User: The target is Phosphomevalonate dehydratase small subunit-like domain-containing protein.

Target sequence: MKMKGRIVNGGNASGQAVVLDVPFSFIGDFDPNSGKITIPNHSMFGQSIAGRILVCPTGKGGTIAPFIAYEAMKKGNAPAAILCREADPILCESALAIDIPMLDSFDEDLYGMIENGQSVSIENDDVSVNE

Starting nanobody, numbered sequentially: QVQLQESGGGLVQAGGSLRLSCAASGRTFSIFAVGWFRQAPGKEREFVATIFTRNGNTYYTDSVKGRFTISRDNAKNTVYLQMNSLKPDDTAVYYCAATEDEDADTIIAEEYSYWGQGTQVTVSS

Structure prediction before any mutation:
């Protein structure tokens, strides 16, 4: 299955999807030392996003987030890319700081197309979902 | 509601160490971040350090990196600021602050809802 999104930060990536149903922040929802999700009482708690495709509705939080994302990248724990419904300025800054692809505003329902654990490939504004 | 009480301030010689405590009471489970700010006479309040309750992530202003460490004891609802290699320029009233807002920019004082009364730190040369 394929869809096209708006480029927030360009590039290519591939990996398994980790799908969140709540806004994401590198500050409070992620541990840069392990690459794991830290959202309390969430089905993805403890799931690593290192080298994976993070899918979320949007971002949140303040200007410390790019610093935390950068620390994760240095430790090999950053995600490979971010796909979201609508980009938040702080999440954009984080993706830019670690230079990973980020897309939003897809021509298809992002959550209807991607499930947790599916293989996702990103080439510029094209996203392909594989079994 | 959250109440904060700082302690541990005092007079110390340059190069010395001091540990500040910020004890929280009330609805402490709702706290997202605790920050330390400081204000020297005639100056604006400035950000020092912050710690996030979900995962223990920390962040420091540049002038204190490597000298100050913020930490948390969940069992005691207390946040600490360990200050090493103190300099006269560190002389200030130190305030702890807390926010419940996950969207807050925690380096900005106006984004915090709860404040302690402050504790004086004086570093003699």
């Amino acid at each position: 299955m394929k869809m096209k999104g708006r480029i927030v930060n360009g590039g290519n990536a591939s990996g398994q999807a980790v799908v969140l149903d709540v806004p994401f922040s590198f500050i409070g929802d992620f541990d840069p030392n392990s690459g794991k999700i830290t959202i309390p009482n969430h089905s993805m708690f403890g799931q690593s996003i290192a080298g994976r495709i993070l899918v979320c509705p949007t971002g949140k939080g303040g200007t410390i987030a790019p610093f935390i994302a950068y620390e994760a990248m240095k430790k090999g724990n950053a995600p490979a890319a971010i796909l979201c419904r609508e980009a938040d300025p702080i999440l954009c800054e984080s993706a830019l700081a670690i230079d990973i692809p980020m897309l939003d505003s897809f021509d298809e329902d992002l959550y209807g197309m991607i499930e947790n654990g599916q293989s996702v490939s990103i080439e510029n504004d094209d996203v392909s979902v594989n079994e | 509601q959250v109440q904060l009480q700082e302690s541990g301030g005092g007079l110390v010689q340059a190069g010395g160490s001091l540990r500040l405590s910020c004890a929280a009471s009330g609805r402490t489970f709702s706290i997202f971040a605790v920050g330390w700010f400081r204000q020297a006479p005639g100056k604006e309040r400035e950000f020092v350090a912050t710690i996030f309750t979900r995962n223990g992530n920390t962040y420091y202003t540049d002038s204190v990196k490597g000298r100050f460490t913020i930490s948390r004891d969940n069992a005691k609802n207390t946040v600490y600021l360990q200050m090493n290699s103190l300099k006269p320029d560190d002389t200030a009233v130190y305030y702890c602050a807390a926010t419940e807002d996950e969207d807050a920019d925690t380096i900005i004082a106006e984004e915090y809802s709860y404040w302690g009364q402050g504790t004086q730190v004086t570093v003699s040369s």

Model: Every structure and outcome here is a computed prediction, with nothing measured in the lab.

User: What do F32->Y and Y59->W do? Binder F32 in CDR1 rests on target G28, and Y59 in CDR2 lies against target I64 and F67.

Model: Predicted affinity rises, and this variant becomes the template. Both new rings keep the same partners, though binder N57 loses touch with target P32. Tryptophan may cover the hydrophobic helix face more fully, but either substitution could be responsible.

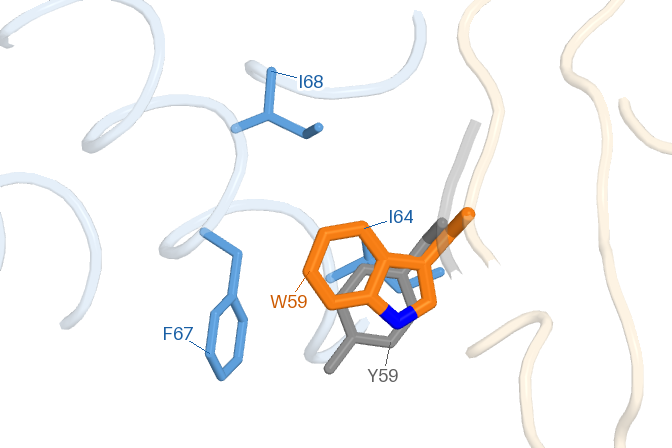
Y59->W beside target I64, F67 and I68, with the old side chain gray, the new one orange and target residues blue. These views use one predicted model apiece and draw its polar contacts as dashes; the text follows the consensus of the predictions, so the two can differ.

User: And F52->V, where the CDR2 phenylalanine contacts target I27 and I64?

Model: It brings a predicted gain and is carried forward. Valine only grazes target I27 and G28, and binder E102 and I107 lose packing against target K60 and I64, respectively. However, binder Y32 gains a hydrogen bond to the target's G28 backbone. Perhaps the smaller side chain lets that loop settle better.

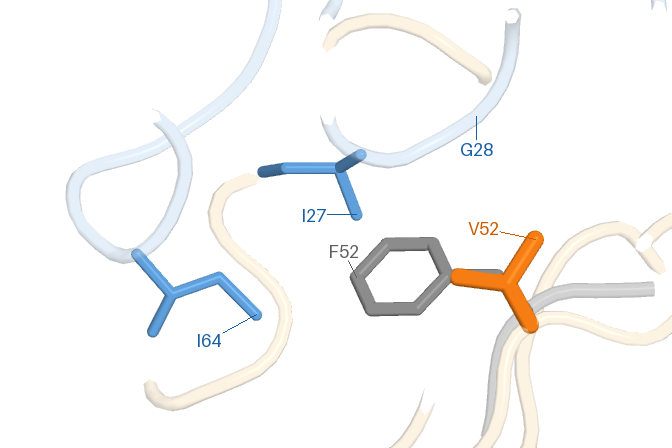
F52->V with target I27, G28 and I64.

User: What about V52->K with W59->I? V52 brushes target I27 and G28, while W59 covers target I64 and F67.

Model: The pair is predicted to weaken binding sharply, and no reliable pose emerges. A charge beside a hydrophobic residue and the removal of a broad ring are both plausible causes.

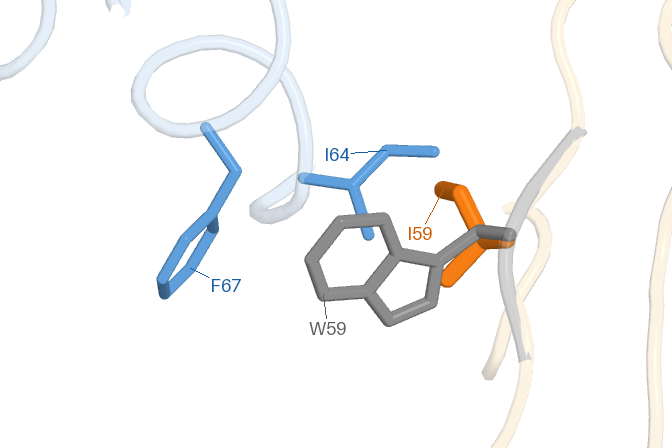
W59->I overlaid on the template's pose, with target I64 and F67.

User: In CDR3, D105 sits against target G62 and T63, hydrogen bonding to the latter's backbone and side chain, and T106 grazes target I64. How do D105->T and T106->M fare?

Model: They give a large predicted loss. M106 reaches target I27 and I64, but T105 retains only the G62 contact. The added hydrophobic contact probably cannot replace the aspartate's hydrogen bonds, although methionine's bulk could itself be a problem.

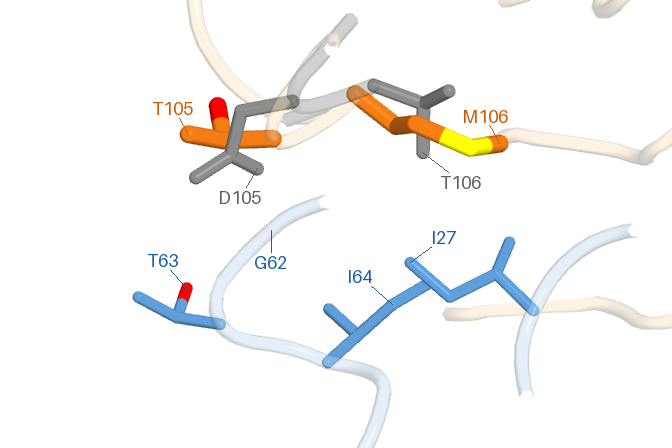
D105->T and T106->M with target I27, G62, T63 and I64.

User: Suppose Y32->F, W59->Y, A104->Y and A109->V come together. Y32 touches and hydrogen bonds to target G28, W59 meets target I64 and F67, A104 skims target G61 and G62, and A109 has no stable partner.

Model: Predicted affinity falls steeply. F32 and Y59 keep their packing, but F32 lacks the hydroxyl for the hydrogen bond, and neither Y104 nor V109 holds a contact. Binder D103 also loses its bond to the target's G61 backbone. Tyrosine at 104 may disturb CDR3, though no substitution is isolated.

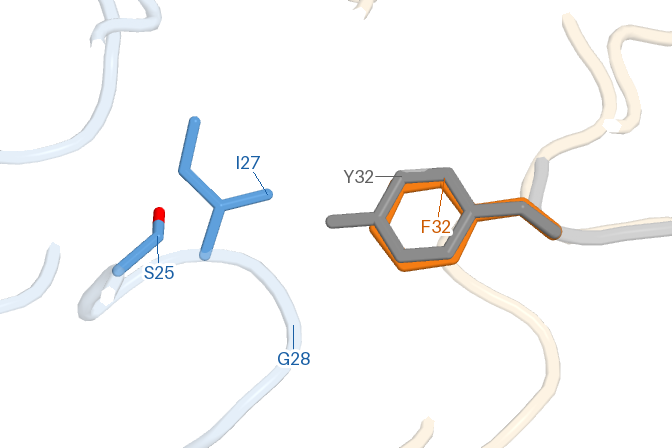
Y32->F near target S25, I27 and G28.

User: What happens with R54->K and N55->L? R54 forms a salt bridge with target D29, bonds to the G28 backbone and leans on P40. N55 hydrogen bonds to target T38 and the backbone of I27, G28 and F30.

Model: This is predicted to be very harmful, leaving no dependable pose. Lysine keeps the charge but lacks arginine's flat hydrogen-bonding group, and leucine's side chain cannot hydrogen bond at all. Together they probably undo a closely fitted polar network.

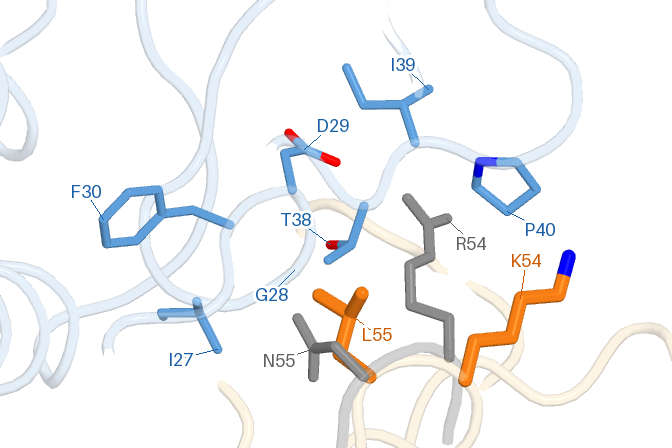
R54->K and N55->L overlaid on the template's pose, with target I27, G28, D29, F30, T38 and P40.

User: Take T58->Y, E102->T, T106->S and S113->D. T58 grazes target I68, E102 pairs with target K60 but lies near the like-charged D29, T106 grazes target I64, and S113 makes no lasting contact.

Model: The combination is predicted to strengthen binding and becomes the template. T102 hydrogen bonds to target K60, plausibly keeping a partner while removing repulsion from D29. Y58 and S106 touch the target only lightly, and D113 has no steady contact. Binder V52 and I107 now pack against target I27 and I64, respectively, while Y32 gives up its hydrogen bond. The credit cannot be assigned to one substitution.

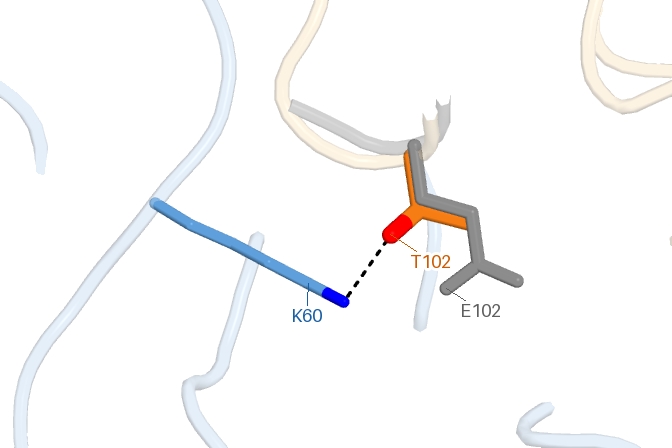
E102->T beside target K60.

User: How about W59->L alone, at the contact with target I64 and F67?

Model: The result is a large predicted loss. Leucine still touches target I64 but no longer F67. Hydrophobicity alone seems insufficient here, and an aromatic ring is probably needed to span both residues.

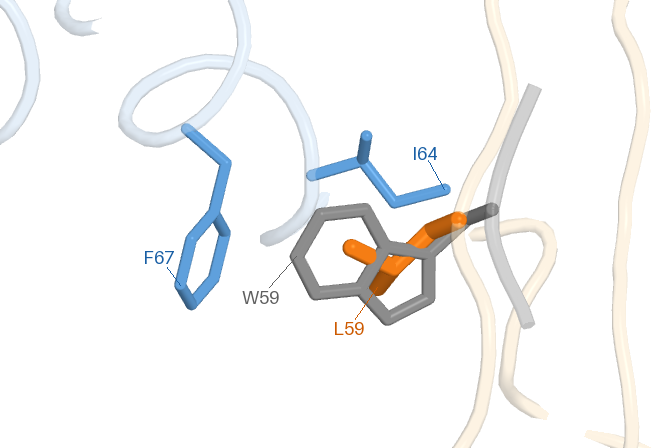
W59->L with target I64 and F67.

User: Binder S106 lightly touches target I27 and I64. What does S106->Y do?

Model: Predicted affinity drops markedly. Tyrosine packs against target I27, and binder A104 gains a backbone hydrogen bond with target G62, but binder Y32 comes off target G28. The ring may shift the neighboring loops. The methionine variant also fares poorly, consistent with little room at 106.

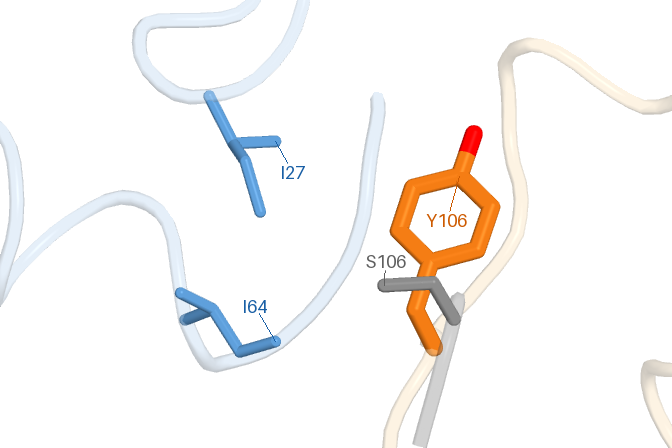
S106->Y with target I27 and I64.

User: And V52->T, where valine now rests against target I27?

Model: It is predicted to weaken binding greatly. Threonine keeps that contact. Binder Y32 takes up a hydrogen bond to the target's G28 backbone as R54 loses its own, and binder N57 regains target P32. These exchanges hardly explain the size of the loss. Since the shapes are similar, the likely cost is a hydroxyl in a nonpolar spot.

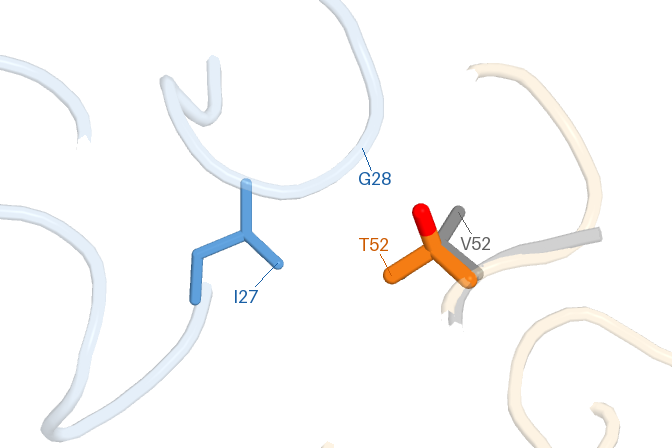
V52->T with target I27 and G28.

User: Binder N57 hydrogen bonds to the target backbone at I27 and F30. What follows from N57->E?

Model: A severe predicted loss, with no trustworthy pose. Asparagine's amide both donates and accepts hydrogen bonds. Glutamate is longer and normally only accepts them, so it probably mismatches this backbone while burying a charge.

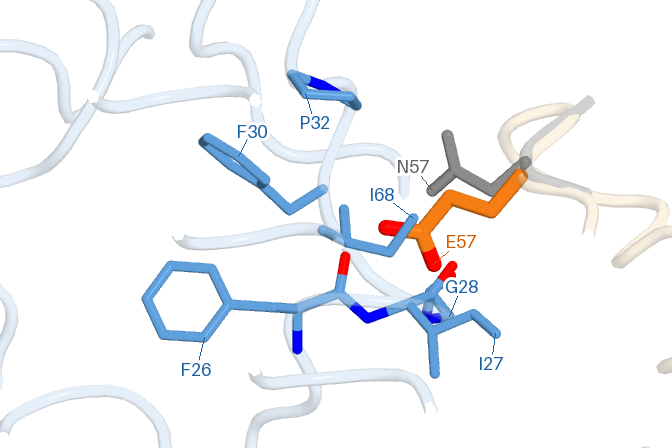
N57->E overlaid on the template's pose, with target F26, I27, G28, F30, P32 and I68.

User: What of V52->K with D103->S? V52 contacts target I27, and D103 lies against target K60 and bonds to the G61 backbone.

Model: Predicted affinity falls far, and the pose is uncertain. Both variants with K52 behave this way, fitting a preference for nonpolar residues there. Serine may also be too short to replace D103, but its effect cannot be separated.

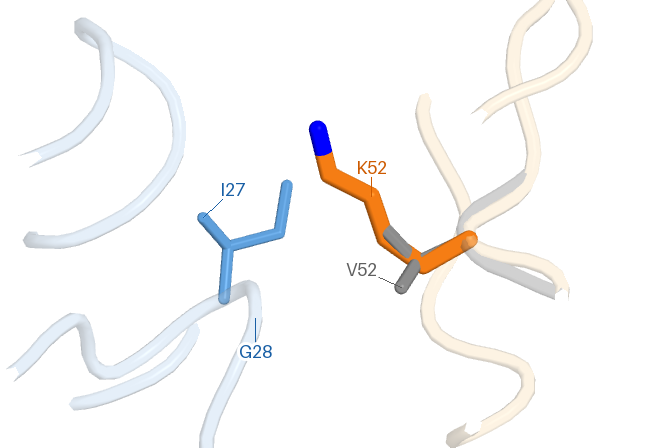
V52->K overlaid on the template's pose, with target I27 and G28.

User: Consider W59->Y, T102->E, I107->D and D113->S. W59 covers target I64 and F67, T102 bonds to target K60, I107 touches target I64, and D113 has no regular partner.

Model: The set is predicted to be harmful, though less so than the other losses. Y59 and D107 keep the same neighbors, and S113 stays unengaged. E102 restores the salt bridge to target K60 along with the repulsion near D29. That repulsion, the smaller ring and a charge against target I64 could each contribute.

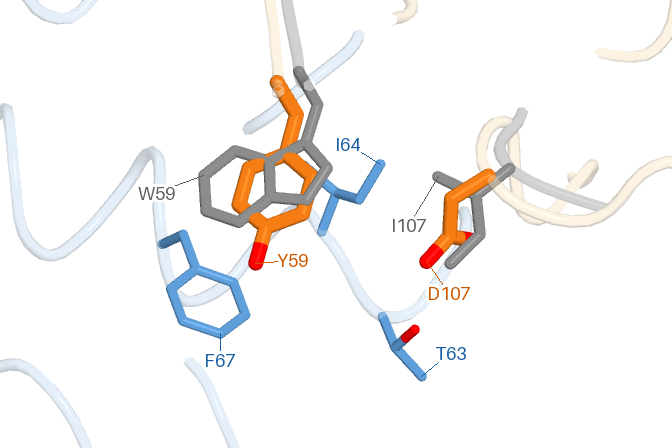
W59->Y and I107->D with target T63, I64 and F67.

User: Binder Y58 only skims target I68. What does Y58->N do?

Model: It is predicted to be harmless, with essentially no change, so the template keeps Y58. Asparagine makes the same faint contact, suggesting that the tyrosine contributes little.

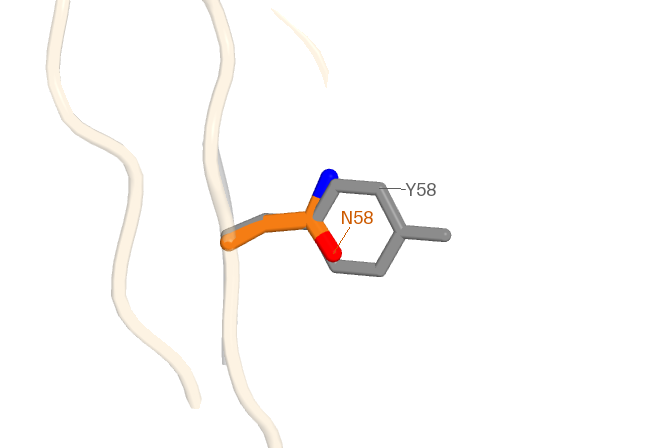
Y58->N, with no target residue close enough to be drawn.

User: And Y32->S with D105->H? Y32 rests on target G28, while D105 contacts target G62 and hydrogen bonds to T63.

Model: They produce a large predicted loss, and no convincing pose is found. Serine removes the ring lying on the glycine, and histidine probably cannot reproduce aspartate's bonds. Both replacements of D105 accompany large losses, but neither comes alone.

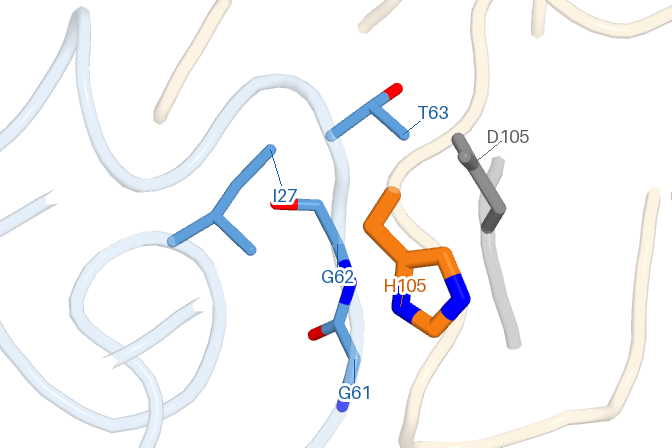
D105->H overlaid on the template's pose, with target I27, G61, G62 and T63.

User: Which design comes out best, and what does this target want?

Model: The best carries F32->Y, F52->V, T58->Y, Y59->W, E102->T, T106->S and S113->D. It has a confidently modelled interface and a large predicted gain over the start.

Final sequence: QVQLQESGGGLVQAGGSLRLSCAASGRTFSIYAVGWFRQAPGKEREFVATIVTRNGNYWYTDSVKGRFTISRDNAKNTVYLQMNSLKPDDTAVYYCAATEDTDADSIIAEEYDYWGQGTQVTVSS

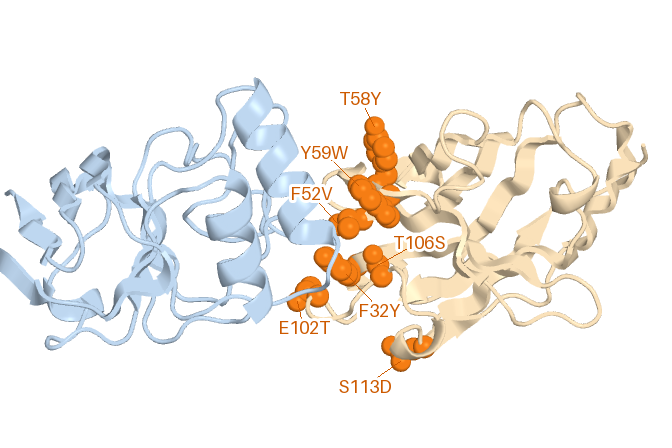
The final complex, with the target pale blue, the binder pale orange and side chains that differ from the start as orange spheres.

The predictions favor hydrogen-bonding side chains along the target's loops. Binder R54, N55 and N57 engage the stretch from target I27 to F30, with Y32 lying on G28. Binder T102, D103 and D105 hold target K60 through T63, and a neutral residue at 102 may suit the nearby D29.

For the target's hydrophobic residues, they favor a large aromatic at binder 59 across I64 and F67, a compact nonpolar valine at 52 against I27, and isoleucine at 107 against I64. Position 58 appears tolerant.

Single substitutions argue against polarity at 52, glutamate at 57, leucine at 59 and bulk at 106. Combined substitutions also suggest, less firmly, leaving R54, N55 and D105 intact.